Mutating a minibinder against a maleylpyruvate isomerase domain protein

The target was a Streptomycetaceae protein annotated as containing a mycothiol-dependent maleylpyruvate isomerase metal-binding domain.

Target sequence, possibly a single domain: MWGTLVGMTDTGTDANFRGRTPEEMELPLDLVERIRLVCRLLALPVAERSGAPGVQLRRDDPWRPGEVADHVTVSWGVTDELMDADEFRPVDTTNPSLYDATDMLEEALVRALRLGGLDVVRAEDTREWHVRRITGPSPLD

Starting 69-residue binder: MSAEKRAQFAQREFNDALNEFQYRVAKGGPGADLSPFSPEEIELFATITDEEFPERLAEIRRLVEAAAQ

Modelled complex:
Amino acid sequence: MWGTLVGMTDTGTDANFRGRTPEEMELPLDLVERIRLVCRLLALPVAERSGAPGVQLRRDDPWRPGEVADHVTVSWGVTDELMDADEFRPVDTTNPSLYDATDMLEEALVRALRLGGLDVVRAEDTREWHVRRITGPSPLD
Amino acid sequence: MSAEKRAQFAQREFNDALNEFQYRVAKGGPGADLSPFSPEEIELFATITDEEFPERLAEIRRLVEAAAQ
């Protein structure tokens, strides 16, 4: 098997796939609305599409047309400029990179979403953050 | 960037590409525009999609064959 197909998506695919909107991906809209609300109230930039910079709302489950996902995957996307700059850095640099800040931002996002009444867990297989359900009242109710 | 972080971003890019493939197949059917994908990507993504949605096997195979031309 050509086990470098992930590398092909970086070079053989239009790397500027910006992804799809939460509506196009059939994400559960009650979760999407609450995530957007929490981010808006905290002035966090929400990416319009799943692959764009900012707070990304993603689908990492297999997609069947007409089947709503059972969770929303959240992450912090960086700009192509940062991605391109880091790609050419030596891998053994001891200096932290700005990329390392995305872990801090994602951790803060998760805590904010939990305070906003959402159940957020880390998936064991992908290590991504899944927003699964509403567990508390809206911060505006 | 750490090796773990590089792998995480690579997985996100892979997932985004796979989702785009599945979206185009679902919306376009036989007329789906798969030109952004290489033939190798189409074969891989079709294989993954077949495993997830075996009821669509014939449709996906037609798309893969068309893209190989």

The site combined loops near the target's N-terminus and around its Trp63, strands bearing Arg58 and Glu128, and an acidic helical patch around Asp103. The binder lay across it mainly through the first of its three helices. All structures, and all verdicts on binding, came from computation rather than measurement. Each candidate was made from and compared with the baseline, the best design so far.

1. Lys5Arg + Tyr23Ala was disfavored by the calculation. Binder Lys5 had hydrogen-bonded to target Thr102 and paired with Asp103 and Glu106, while binder Tyr23 lay against target Arg20, Glu24 and Trp63. The candidate could not be placed reliably. Arginine keeps the charge, so losing the ring is the likelier cause, though neither mutation was isolated.

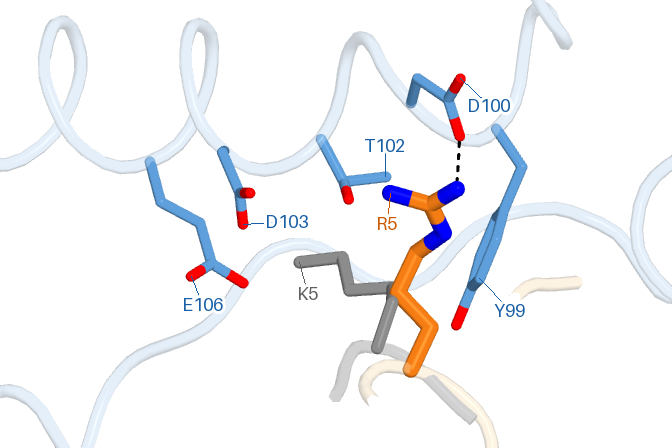
Lys5Arg near target Thr102, Asp103 and Glu106, with the old side chain gray, the new one orange and target residues blue. Only one of the repeated predictions is pictured each time, with dashes for its possible hydrogen bonds; some don't hold up in repeat predictions, and the text doesn't count them.

2. With Phe9Tyr + Arg12Val, computed binding went down. Binder Phe9 had rested against target Met83 and Tyr99, and binder Arg12 had formed salt bridges with target Glu106 and Glu128. No dependable binding geometry emerged. Valine cannot make those bridges, and tyrosine brings a hydroxyl to a greasy contact; either might have hurt.

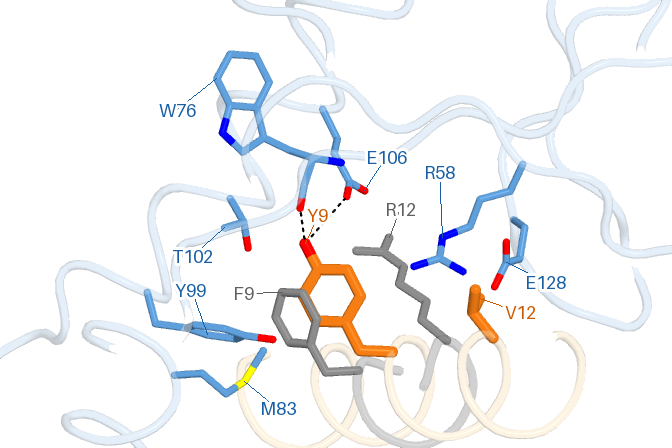
Arg12Val and Phe9Tyr with target Arg58, Met83, Tyr99, Glu106 and Glu128.

3. Glu20Arg + Leu44Tyr scored below the baseline. Binder Glu20 had touched target Phe17 and paired with target Arg20; binder Leu44 had met target Leu5. The new arrangement was uncertain, but replacing an attractive charge pair with a repulsive one plausibly contributed, as might the bulkier tyrosine.

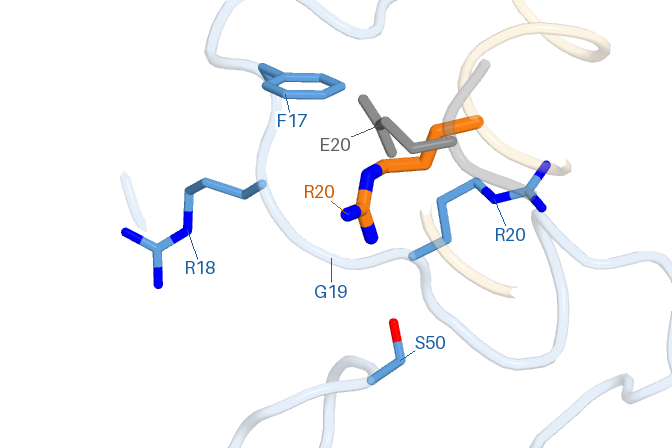
Glu20Arg near target Phe17 and Arg20.

4. Glu52Arg was predicted to be neutral. Both residues contacted target Pro62 and made a backbone hydrogen bond to target Arg64, neither of which requires a particular charge. The binder moved, and its Asp16 lost a salt bridge to target Arg58. The mutation was not kept.

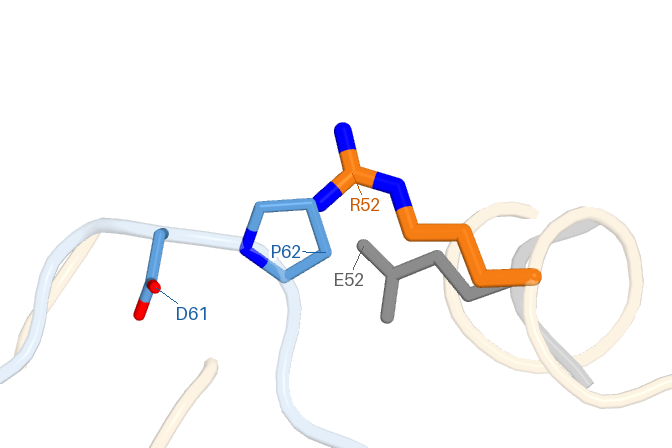
Glu52Arg beside target Asp61 and Pro62.

5. Gln22Arg + Leu63Arg made the modelled interaction much stronger. Binder Gln22 had only grazed target Trp63, whereas arginine, whose long, flat-ended side chain suits rings, lay against both Pro62 and Trp63. Binder position 63 made no lasting contact either way, which points to Arg22 without proving it. The binder also resettled, pairing its Glu4 with target Arg127. Both mutations were carried forward.

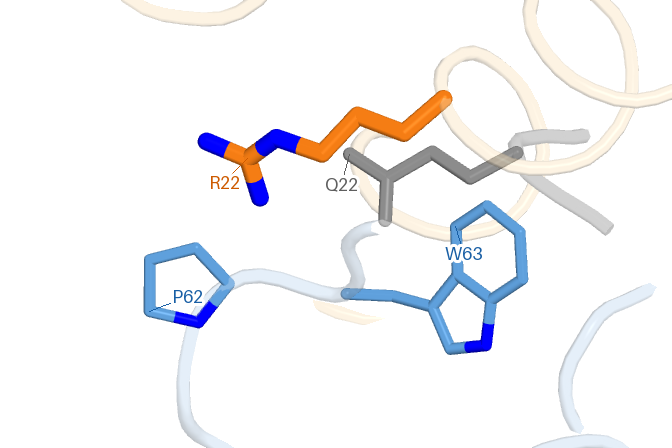
Gln22Arg with target Pro62 and Trp63.

6. Gln8Glu + Glu13Gln + Ile60Leu raised computed binding. Binder Leu60 reached target Val6, a hydrophobic contact that isoleucine had not made, while position 13 stayed peripheral. Binder Glu8 gave up glutamine's hydrogen bonds to the target backbone at Thr126 and Arg127 and sat near the similarly charged Asp103 and Glu106. As the binder shifted, however, its Gln11 bonded to the backbone of target Thr126. Credit could not be divided, and all three entered the baseline.

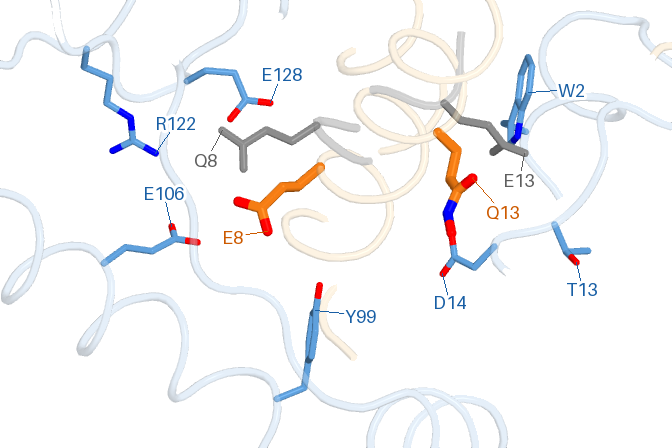
Glu13Gln and Gln8Glu with target Trp2, Thr13, Glu106 and Arg122.

7. Glu41Gln weakened the modelled interaction. Binder Glu41 had leaned on target Met8; glutamine found no stable partner, and the repositioned binder lost the bond from its Gln11 to the target Thr126 backbone. The contacts did not explain why removing the charge mattered.

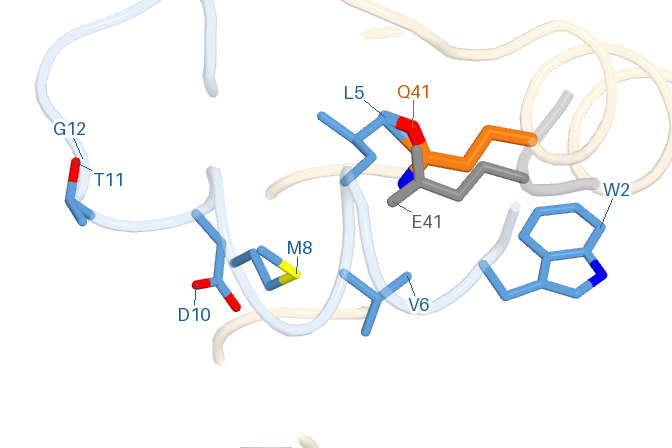
Glu41Gln near target Leu5, Val6 and Met8.

8. Glu41Ile + Ala68Val scored far below the baseline. Binder Ile41 only brushed target Met1 and Met8, and position 68 remained marginal beside target Val91. As with glutamine, replacing Glu41 loosened the Met8 contact, so added hydrophobicity seemed no substitute, although Val68 may have shared the blame.

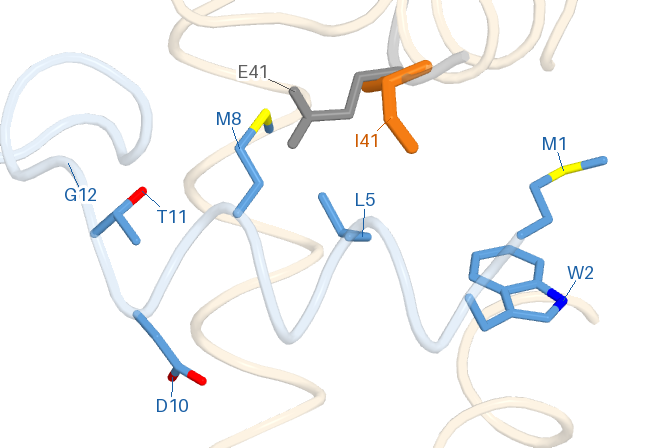
Glu41Ile near target Met1, Leu5 and Met8.

9. Asp16Val + Tyr23Arg was predicted to be strongly deleterious. Binder Asp16 had contacted target Phe17 and paired with Arg58. No trustworthy complex was obtained, but valine cannot keep that salt bridge, and binder Arg23 would put a positive charge beside target Arg20, where a ring had fitted. Either could have been costly.

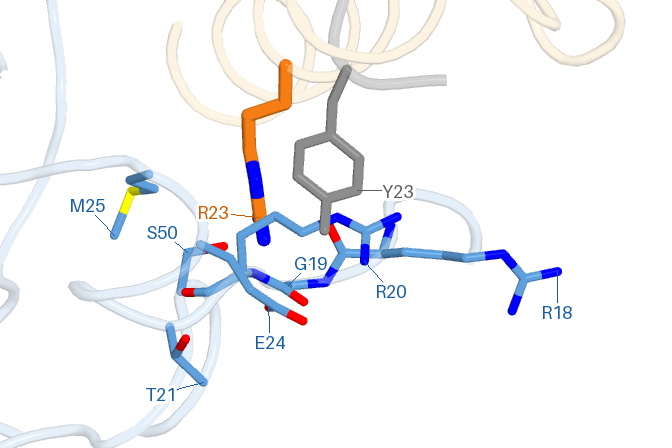
Tyr23Arg, overlaid on the earlier design's pose, near target Arg20 and Glu24.

10. Ala17Lys sent computed binding sharply down. Lysine pressed against target Phe17, which alanine had scarcely reached, but the binder moved and its Gln11 lost the bond to the target Thr126 backbone. A long, charged side chain may have crowded this aromatic spot despite the extra contact.

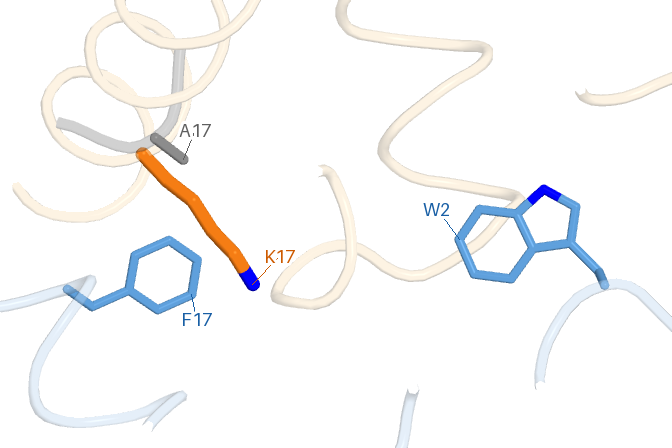
Ala17Lys with target Trp2 and Phe17.

11. Lys5Met was heavily disfavored by the calculation. Binder Lys5 had laid its chain along target Tyr99 while its amine engaged Thr102 and Asp103. Methionine merely skimmed target Tyr99 and Asp100. Since the two are similar in length, the charged, hydrogen-bonding tip probably made the difference.

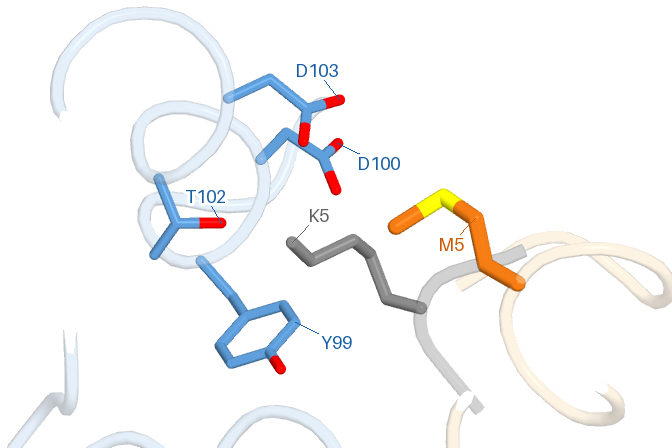
Lys5Met with target Tyr99, Asp100, Thr102 and Asp103.

12. For Arg6Trp + Ala68Pro, the modelled interaction got much weaker. Binder Arg6 had rested on target Val91 and Ala68 had been just within its reach; neither replacement held a contact. Tryptophan may have fitted poorly, and proline may have disturbed the end of the third helix.

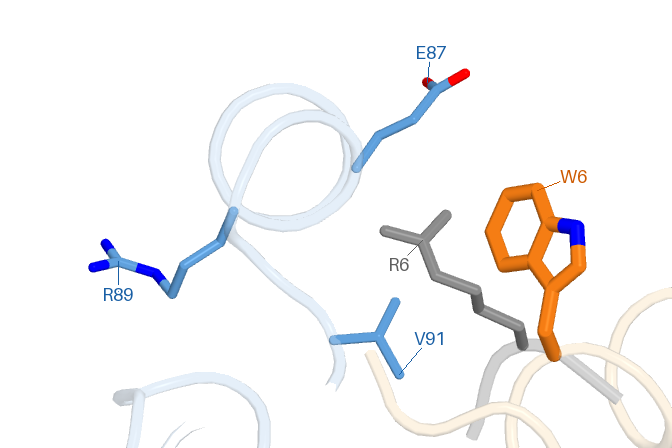
Arg6Trp near target Glu87, Arg89 and Val91.

13. Met1Lys scored far below the baseline. Binder Met1 had nestled against target Asp86 and Tyr99, with a backbone hydrogen bond to Asp86. Lysine lost these and only glanced off target Asp100. Despite the nearby acids, this position apparently needed nonpolar packing more than positive charge.

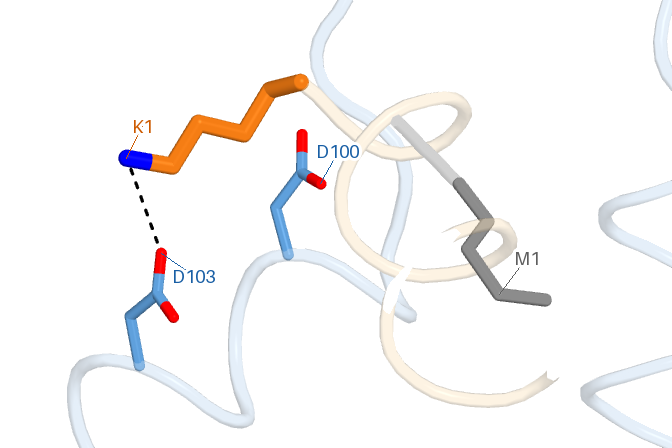
Met1Lys, with the old binder overlaid on the new pose, near target Asp100 and Asp103.

14. Glu8Gln + Asn15Arg + Phe53Tyr greatly lowered computed binding. Binder Gln8 escaped the repulsion from the target's acids, and binder Arg15 gained a salt bridge to target Glu128. However, asparagine's hydrogen bond to the target Arg59 backbone disappeared, and binder Tyr53 lacked phenylalanine's packing against target Asp61 and Pro62. Better-looking electrostatics evidently did not offset the combined losses.

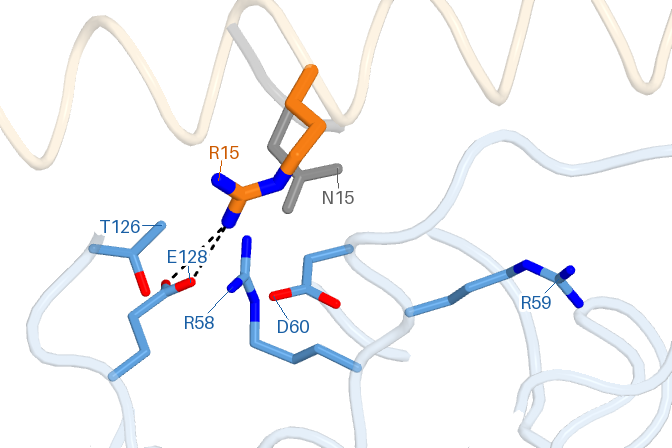
Asn15Arg with target Arg58, Arg59, Asp60 and Glu128.

15. Leu57Ser was predicted to be highly deleterious. Binder Leu57 had sat against target Thr126; serine made no lasting contact, and binder Gln11 lost its hold on the same threonine. A small polar residue probably removed useful packing, perhaps within the binder too.

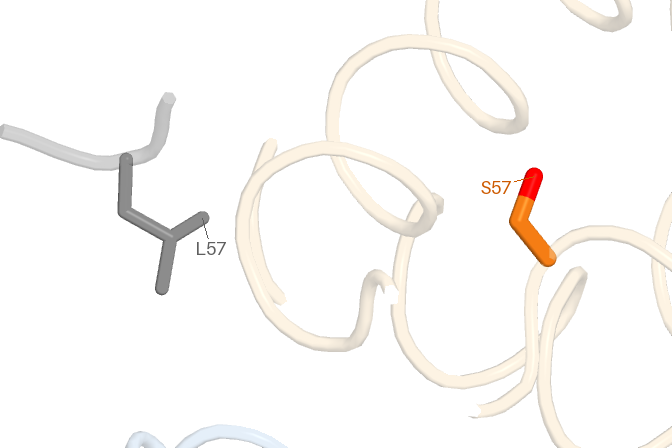
Leu57Ser, with the old binder overlaid on the new pose and no target residue near enough to draw.

16. With Gln13Arg + Tyr23Trp, the modelled interaction weakened greatly. Binder position 13 stayed at the fringe. Binder Trp23 kept target Arg20 and Trp63 but exchanged Glu24 for Phe17, and binder Gln11 lost target Thr126 and Glu128. The larger ring may have displaced the helix, though its effect was not separated from that of Arg13.

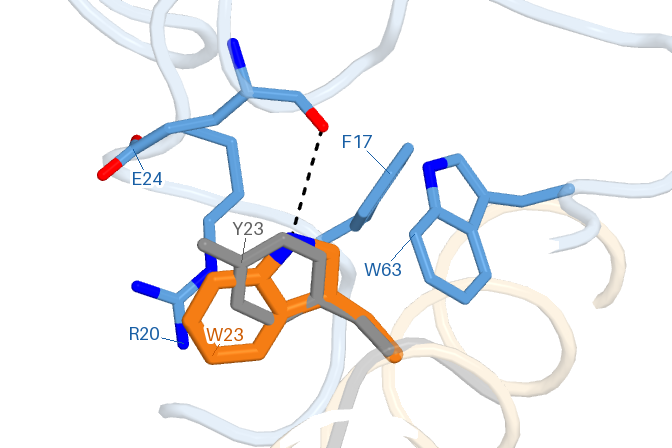
Tyr23Trp with target Phe17, Arg20, Glu24 and Trp63.

17. Glu8Tyr + Arg12Lys + Phe53His was strongly disfavored by the calculation. Binder Lys12 hydrogen-bonded to target Gln56 but lost arginine's salt bridges to Glu106 and Glu128, suggesting that charge alone was insufficient. Binder Tyr8 made only faint contacts, and His53 traded packing at target Asp61 and Pro62 for a bond to the Trp63 backbone. No single cause could be assigned.

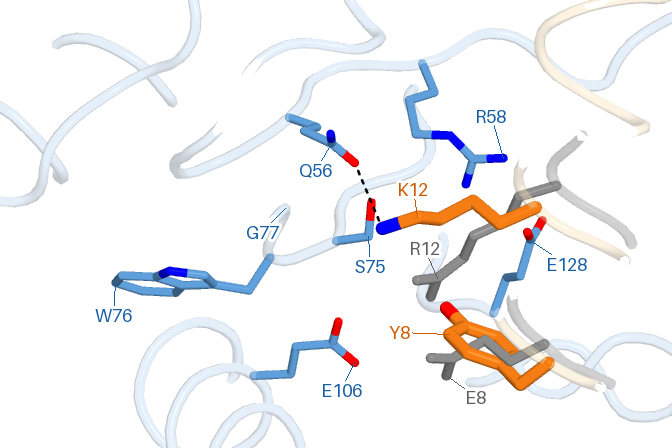
Arg12Lys and Glu8Tyr with target Gln56, Arg58, Glu106 and Glu128.

18. Pro54Tyr was predicted to be beneficial. Binder Pro54 had hardly reached target Asp125 and Thr126, whereas tyrosine lay against target Pro62, a favorable kind of ring pairing. The binder shifted, and its Glu8 left the target's acids to pair with Arg122, while its Glu4 and Lys5 regained salt bridges to target Arg127 and Glu106. Both packing and charge matching plausibly helped, and the mutation was kept.

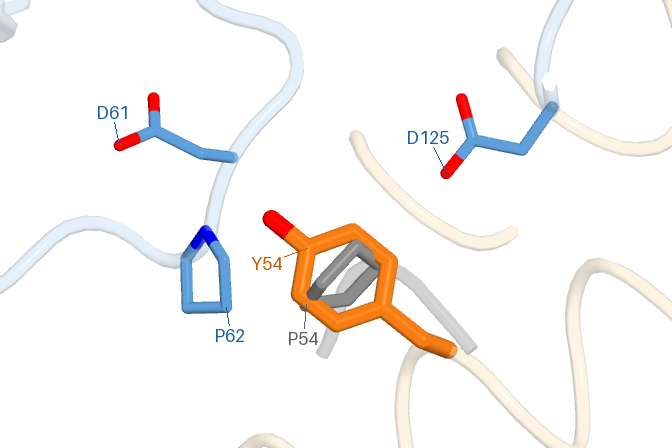
Pro54Tyr with target Asp61, Pro62 and Asp125.

The best design carried Gln8Glu + Glu13Gln + Gln22Arg + Pro54Tyr + Ile60Leu + Leu63Arg. It scored far above the start, with a confidently predicted interface.

Final sequence: MSAEKRAEFAQRQFNDALNEFRYRVAKGGPGADLSPFSPEEIELFATITDEEFYERLAELRRRVEAAAQ

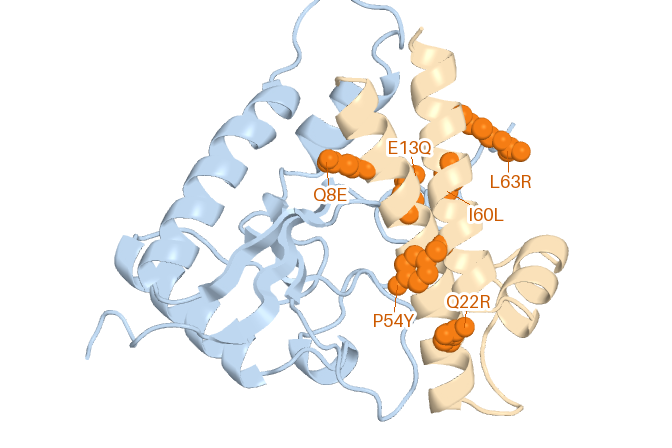
The final complex, with the target pale blue, the binder pale orange and side chains that differ from the start as orange spheres.

For this target, the predictions favored a long first helix with matched charges: binder Lys5 at target Asp103 and Glu106, Arg12 at Glu128, and the acidic Glu4, Glu8, Asp16 and Glu20 facing target Arg127, Arg122, Arg58 and Arg20. They also favored nonpolar packing, with binder Met1 against target Tyr99, Phe9 against Met83 and Leu60 against Trp2. The target's Pro62–Trp63 loop suited flat side chains, supplied by binder Arg22, Tyr23, Phe53 and Tyr54. Of all these, only Met1, Lys5 and Tyr54 were supported by single mutations.

The calculations argued against uncharged replacements for binder Lys5 or Glu41, lysine at positions 1 or 17, and serine at 57, while position 52 tolerated charge reversal. Every candidate that replaced binder Arg12, Tyr23 or Phe53 fared worse, though always alongside other mutations. A new contact or relieved repulsion was not enough by itself, so the predictions favored judging each mutation by how the whole binder settled.